Q: The target is V-set and immunoglobulin domain-containing protein 4: GSTGSRPILEVPESVTGPWRGDVNLPCTYDPLQGYTQVLVRWLVQRGSDPVTIFLRDSSGDHIQQAQYQGRLHVSHRVPGDVSLQLSTLEMDDRSHYTCEVTWQTPDGNQVVRDRITELRVQK

The starting binder is a nanobody: QVQLVESGGGLVQPGRSLRLSCAASGYTYDPTLFAWYRQAPGKQRELVASILLIDYTNYADSVKGRFTISRDNGKNTVYLQMNSLKPEDTAVYYCNVNGKDYWGQGTQVTVSS

In silico complex, binder last:
Amino acid sequence: GSTGSRPILEVPESVTGPWRGDVNLPCTYDPLQGYTQVLVRWLVQRGSDPVTIFLRDSSGDHIQQAQYQGRLHVSHRVPGDVSLQLSTLEMDDRSHYTCEVTWQTPDGNQVVRDRITELRVQK
Amino acid sequence: QVQLVESGGGLVQPGRSLRLSCAASGYTYDPTLFAWYRQAPGKQRELVASILLIDYTNYADSVKGRFTISRDNGKNTVYLQMNSLKPEDTAVYYCNVNGKDYWGQGTQVTVSS
């Protein structure tokens, strides 16, 4: 893989949040001139299989799993920040979360990058 | 474990059509980006076409108007319809998921009179 090639996603290896509290899972990149963000996907590991929980495309933001409705938001604050905010943490939220971003490049190609963060929940 | 299995290649005369398929196993969700690449003898592998989960497509200039990429979400399968084939399209064709360095055996397309 080309994990050293730009754009590079920055995520922590792990984040701990309080039970029944709120947590931020950072996912950021430095925008590159000519690279346009076209898709953001967050996934959670369910057993051995990742499951999509969030999708951002040209039509907007879509929460893909009922258990996250009302508790999950992805940042719009600044270009290059697609961090996931999860509120009212449940013990079942413990998992590995994948941040995946897709860009359109200046030459008309597409680039996909992903990085994984472990979410721990502390009573 | 991702496995990519390409099929549908063959020997055809110029001007004819072929439809390539690629099955991507080991995914439990719809892959974000499918792409077809091709590699002719003595040449570098080149992008032919790509398709995002939201059906945005992109094509190499050399194939625009002749080739059509499509995908069947839920089956993790990507297709390449190749019309009006030319000898210059002769190559081994490979599918790819998300730009990762995972490749199958490919499928040979040979266009010759």
């Amino acid at each position: 893989g080309s994990t050293g090639s730009r754009p590079i996603l920055e995520v922590p290896e792990s984040v701990t949040g309080p039970w029944r509290g709120d947590v931020n899972l950072p996912c950021t990149y430095d925008p590159l001139q000519g690279y346009t963000q076209v898709l953001v996907r967050w996934l959670v590991q369910r057993g051995s299989d990742p499951v999509t929980i969030f999708l951002r495309d040209s039509s907007g933001d879509h929460i893909q799993q009922a258990q996250y409705q009302g508790r999950l938001h992805v940042s719009h604050r600044v270009p290059g920040d697609v961090s996931l905010q999860l509120s009212t943490l449940e013990m079942d939220d413990r998992s590995h979360y994948t941040c995946e971003v897709t860009w359109q490049t200046p030459d008309g190609n597409q680039v996909v990058r992903d990085r994984i963060t472990e979410l721990r929940v502390q009573k | 474990q991702v496995q990519l299995v390409e099929s549908g290649g063959g020997l055809v005369q110029p001007g004819r059509s072929l439809r390539l398929s690629c099955a991507a196993s080991g995914y439990t969700y719809d892959p974000t980006l499918f792409a077809w690449y091709r590699q002719a003898p003595g040449k570098q592998r080149e992008l032919v076409a790509s398709i995002l989960l939201i059906d945005y497509t992109n094509y190499a200039d050399s194939v625009k108007g002749r080739f059509t990429i499509s995908r069947d979400n839920g089956k993790n399968t990507v297709y390449l319809q190749m019309n009006s084939l030319k000898p210059e399209d002769t190559a081994v064709y490979y599918c790819n998921v998300n730009g990762k360095d995972y490749w199958g055996q490919g499928t040979q397309v040979t266009v010759s009179s």

Where does it sit?

A: Mostly on the target's strands, over polar R41, E100 and Q110 and hydrophobic L39, L43 and V112. Numbering runs sequentially along each chain, not by an antibody scheme. Every structure and binding verdict here is computed, not measured.

Q: The first step mutates the binder with D30Y and L53F. What happens?

A: D30, in CDR1, hydrogen-bonds through its backbone to target R41, while L53, in CDR2, grazes target L39, R41 and L55. The pair ranks worse. The backbone bond survives and F53 rests against L39 and R41, but binder I54 loses contact with target D57. The larger ring may displace its neighbour.

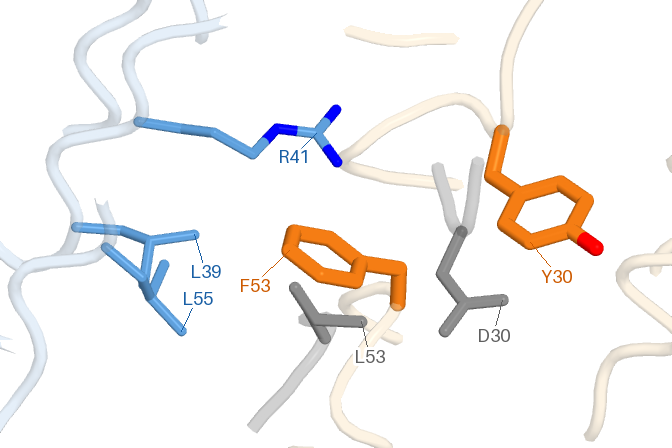
Binder L53F and D30Y near target L39, R41 and L55, with old side chains gray, new ones orange and target residues blue. In every panel, a dashed line is a polar contact in that particular model; the text counts only contacts that most of the models share.

Q: What about D30N with L52F?

A: D30 has that backbone bond, and L52 in CDR2 lies against target Q110. These mutations are predicted to weaken binding greatly. No reliable pose emerges, so crowding by the ring is only a guess.

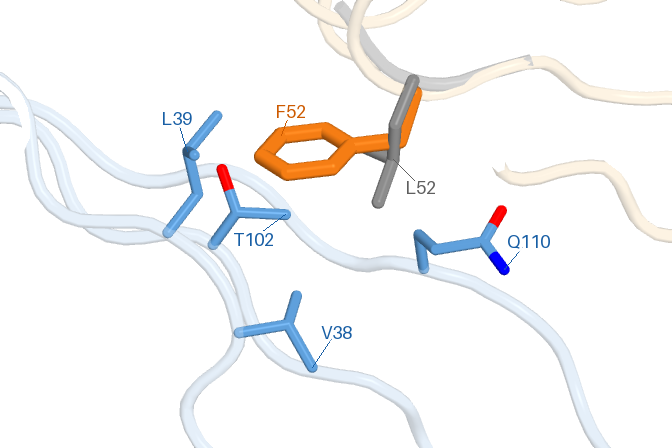
Binder L52F, overlaid on the earlier pose, near target V38, L39, T102 and Q110.

Q: And Y29G with N58G?

A: Y29 in CDR1 leans on target R41, L43 and P50. N58 in CDR2 hydrogen-bonds to target N109 and the backbone of G108. The variant ranks far worse and cannot be placed with confidence. Glycine removes both side chains and adds flexibility, which probably loosens two separate anchors.

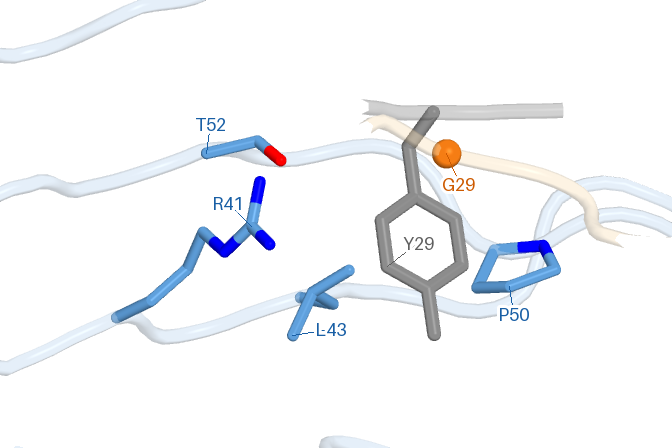
Binder Y29G, superimposed on the earlier pose, beside target R41, L43, P50 and T52.

Q: How do N98L and D101L fare in CDR3?

A: N98 touches target V112, and D101 has no consistent partner. Predicted binding is much weaker, and the pose is uncertain. Leucine might seem a natural match for valine, but the polar originals may help shape the loop.

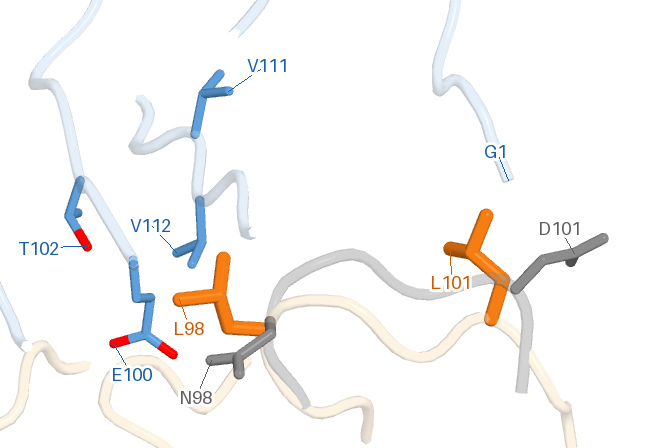
Binder N98L and D101L, laid onto the earlier pose, near target E100, T102, V111 and V112.

Q: What do T32S and I54T do?

A: T32 in CDR1 hydrogen-bonds to target R41 and E100 and also presses against E100. I54 in CDR2 contacts target L39 and D57. This step ranks far better and becomes the current lead. S32 keeps both hydrogen bonds without the packing, and T54 keeps D57. Dropping a methyl may ease the fit beside the charged pair, and threonine may suit an aspartate neighbour better than isoleucine does. Neither mutation can take the credit from this step alone.

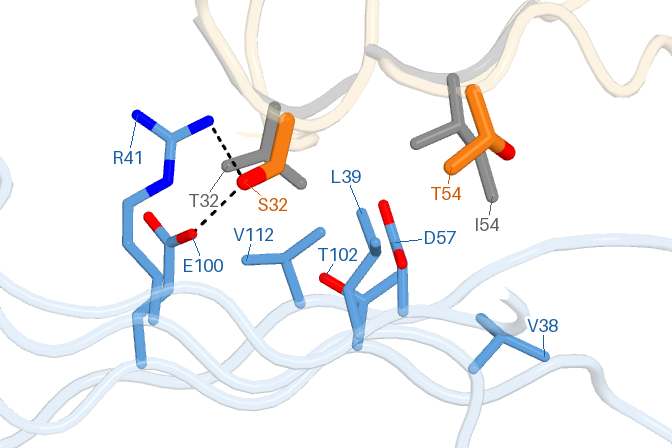
Binder T32S and I54T among target L39, R41, D57 and E100.

Q: From that lead, what about S32Y and L53V?

A: S32 holds target R41 and E100, and L53 now rests on target L55. The result ranks far worse, with no dependable pose. Tyrosine has a hydroxyl too, but probably carries it too far out to reproduce serine's bonds.

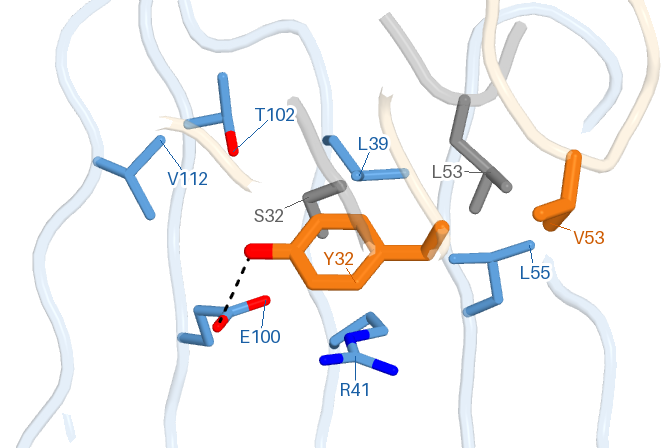
Binder S32Y and L53V near target L39, R41, L55 and E100.

Q: Suppose S32Y comes with P31Y and L52E instead?

A: Next to the bonded S32, P31 brushes target R41, while L52 contacts target V38 and Q110. The trio is predicted to weaken binding sharply. Its placement is unresolved, though extra rings in CDR1 and a charge beside valine could each be costly.

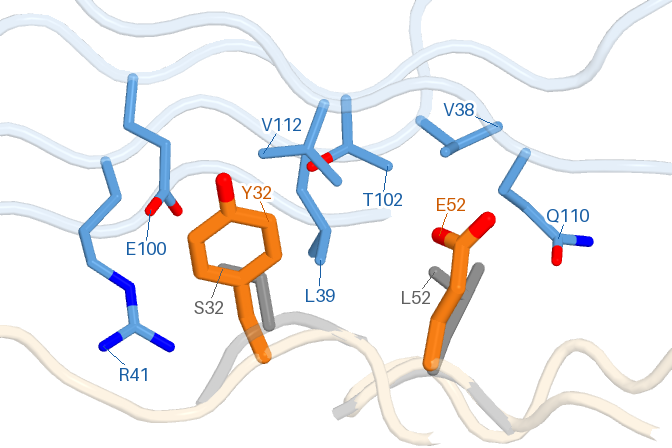
Binder S32Y and L52E, overlaid on the earlier pose, near target V38, R41, E100 and Q110.

Q: And S32D with L52F?

A: These again replace the serine bonded to target R41 and E100 and the leucine against V38 and Q110. They rank far worse, leaving no trustworthy pose. Aspartate could attract R41 yet be repelled by E100. L52F also appeared in an earlier poor pair, so either may be responsible.

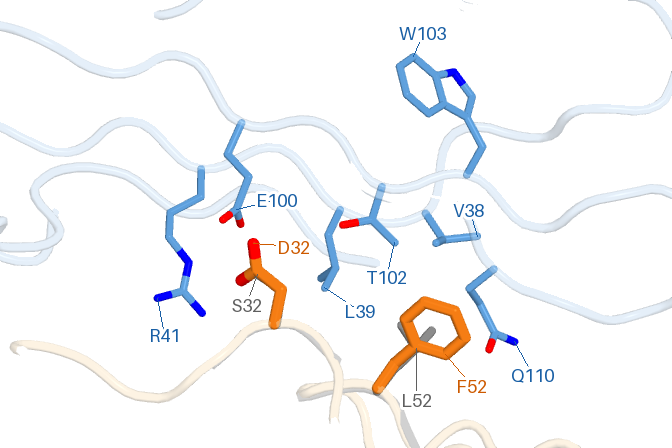
Binder L52F and S32D, set on the earlier pose, near target V38, R41, E100 and Q110.

Q: What comes of T28K and P31E in CDR1?

A: T28 touches target D49 and hydrogen-bonds to the backbone of P50, while P31 only skims R41. Predicted binding falls steeply. The new charges look complementary to D49 and R41, but no credible pose shows them pairing. Losing proline's rigidity may unsettle the loop.

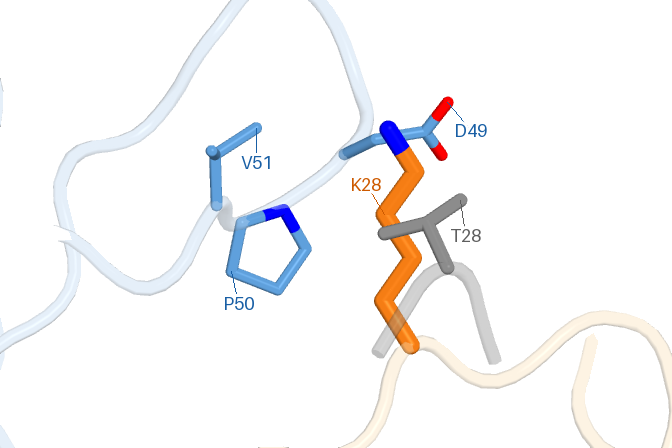
Binder T28K, laid onto the earlier pose, beside target D49, P50 and V51.

Q: How about L53I, G99S and K100R?

A: L53 rests on target L55. In CDR3, G99 has no regular contact and K100 forms a salt bridge with target D114. The combination is predicted to strengthen binding, so all three join the current lead. S99 lies against target V111 and hydrogen-bonds to the backbone of V112, R100 keeps the bridge, and I53 just brushes target L39 and R41. The binder's framework Y37 also gains a hydrogen bond to target N109. A firmer hold along that strand is a plausible reason, though no mutation is isolated.

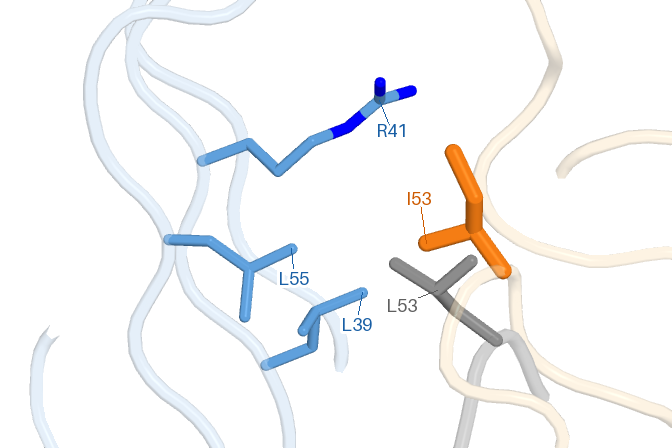
Binder L53I beside target L39, R41 and L55.

Q: What follows from Y29Q and S99W?

A: Y29 covers the target patch around L43 and P50, and S99 has its new hold on V111 and V112. This step ranks far worse, and its geometry is unclear. Glutamine gives up the aromatic surface, and tryptophan may be too large so near the strand.

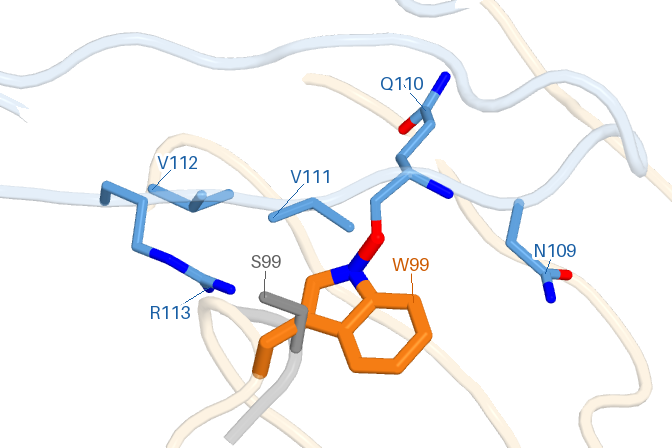
Binder S99W along target N109, Q110, V111, V112 and R113.

Q: And L33F with N98G?

A: L33 in CDR1 sits against target Q110 and V112, and N98 also meets V112. Binding is predicted to be far weaker, without a settled pose. Adding bulk at one position while removing a side chain at the other may spoil the fit around V112.

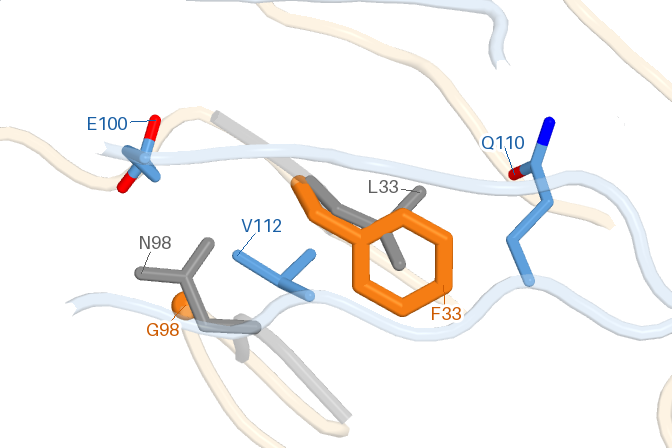
Binder L33F and N98G, superimposed on the earlier pose, near target E100, Q110 and V112.

Q: What about P31I and L52I?

A: In the current lead both touch lightly, P31 at target R41 and L52 at target V38, T102 and Q110. The variant ranks far worse. Those light contacts persist and binder I53 settles against target L39, but Y29 stops packing against target R41 and R100 loses its bridge to target D114. The replaced residues may matter by positioning the loops.

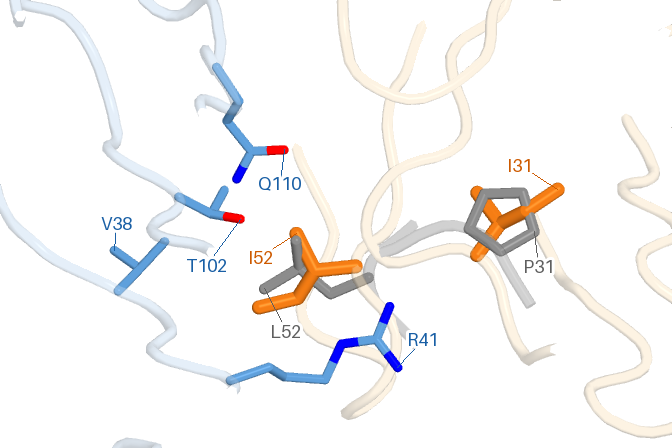
Binder L52I and P31I near target V38, R41, T102 and Q110.

Q: How do D55G and Y56N fare in CDR2?

A: Neither old residue has a steady contact in this lead, although Y56 met target Q104 in the starting design. The pair ranks better and is carried forward. G55 and N56 make no lasting contact either, so the contacts don't explain the gain. Glycine and asparagine often suit tight turns, which might help the loop.

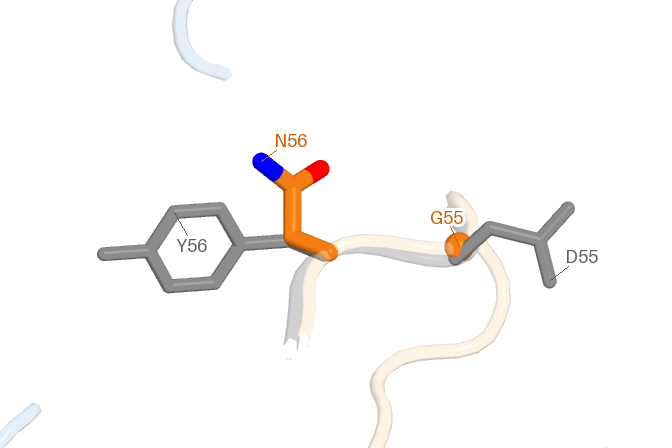
Binder Y56N and D55G, with no target residue close enough to draw.

Q: What if S32T and I53L restore two original residues?

A: S32 bonds to target R41 and E100, and I53 grazes target L39, R41 and L55. Reverting them is predicted to weaken binding. T32 makes the same bonds and L53 leans on R41, so no lost hydrogen bond accounts for it. The result fits a preference for serine at 32, but position 53 could equally be responsible.

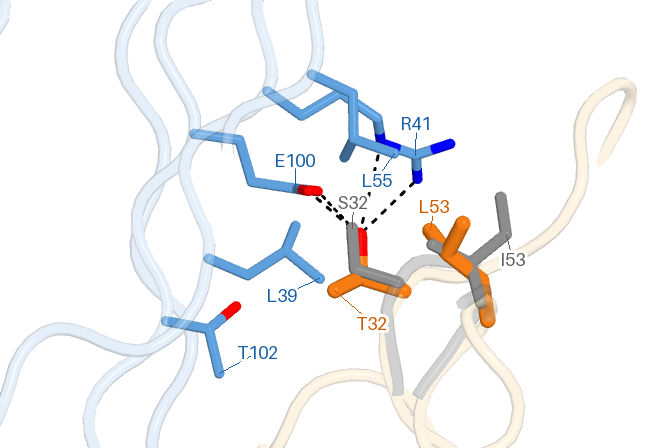
Binder S32T and I53L among target L39, R41, L55 and E100.

Q: And Y29D with S50T?

A: Y29 now lies on target L43 and P50, and S50 in CDR2 hydrogen-bonds to target Q110. This ranks worse than the current lead. D29 keeps P50 and gains a salt bridge with target R41 but gives up L43, while T50 only skims N109 and Q110. The bridge apparently fails to repay the lost packing and hydrogen bond.

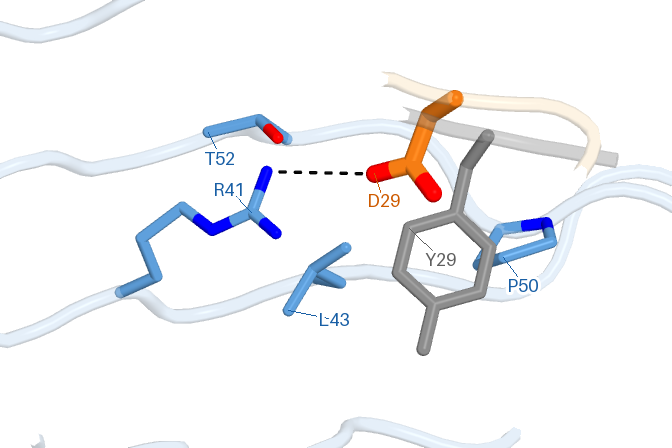
Binder Y29D beside target R41, L43, P50 and T52.

Q: What do L52D and I53S do?

A: L52 lightly touches target V38, L39 and T102, as I53 does L39, R41 and L55. Predicted binding weakens greatly, and no convincing pose remains. Short polar side chains, especially a charged one, probably suit this largely hydrophobic patch poorly.

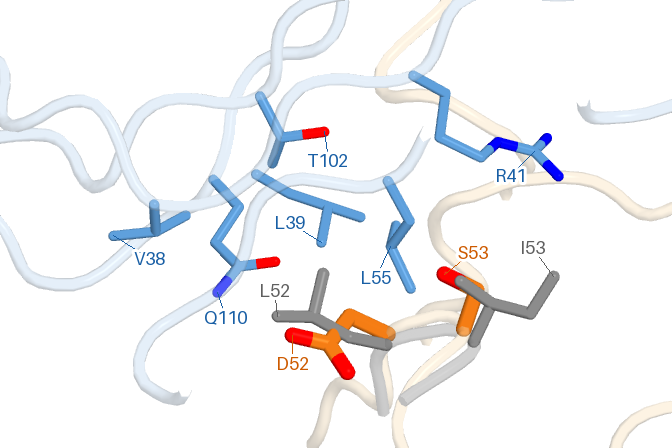
Binder L52D and I53S, overlaid on the earlier pose, near target V38, L39, R41, L55 and T102.

Q: Which design is best overall?

A: The one carrying T32S, L53I, I54T, D55G, Y56N, G99S and K100R. It ranks far better than the start, with a confidently predicted interface: QVQLVESGGGLVQPGRSLRLSCAASGYTYDPSLFAWYRQAPGKQRELVASILITGNTNYADSVKGRFTISRDNGKNTVYLQMNSLKPEDTAVYYCNVNSRDYWGQGTQVTVSS

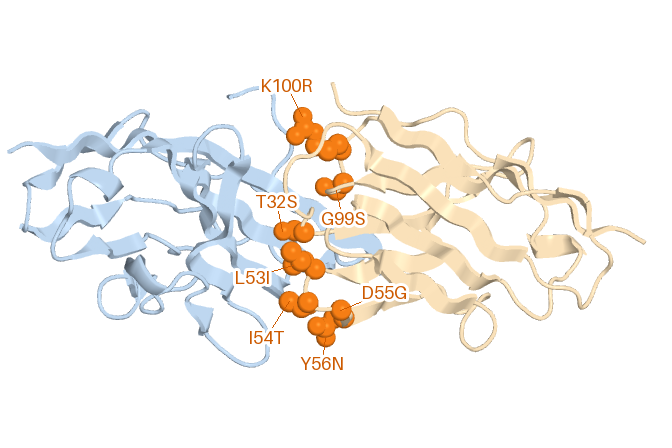
The whole final complex, with the target pale blue, the binder pale orange and side chains that differ from the start as orange spheres.

Q: So what does this target want from a binder?

A: In CDR1, the predictions favor a small hydroxyl side chain at 32 to bond with target R41 and E100, supported by the backbone of 30. They also favor keeping threonine at 28 against target D49, an aromatic at 29 over L43 and P50, and proline at 31.

Along target G108 to V112, the modelled interface combines packing from binder L33, L47 and N98 with hydrogen bonds from Y37, S50, N58 and a small S99. In CDR2, the predictions favor leucine at 52 and isoleucine at 53 near the hydrophobic patch, threonine at 54 against target L55 and D57, and glycine and asparagine at 55 and 56.

They disfavor variants with aromatic bulk at 32, 33, 52 or 99, acids at 32 or 52, or glycine in place of contacting side chains. A charge that merely looks complementary is not enough. Because every mutation comes with others, these preferences are firmer for the combinations than for any single residue.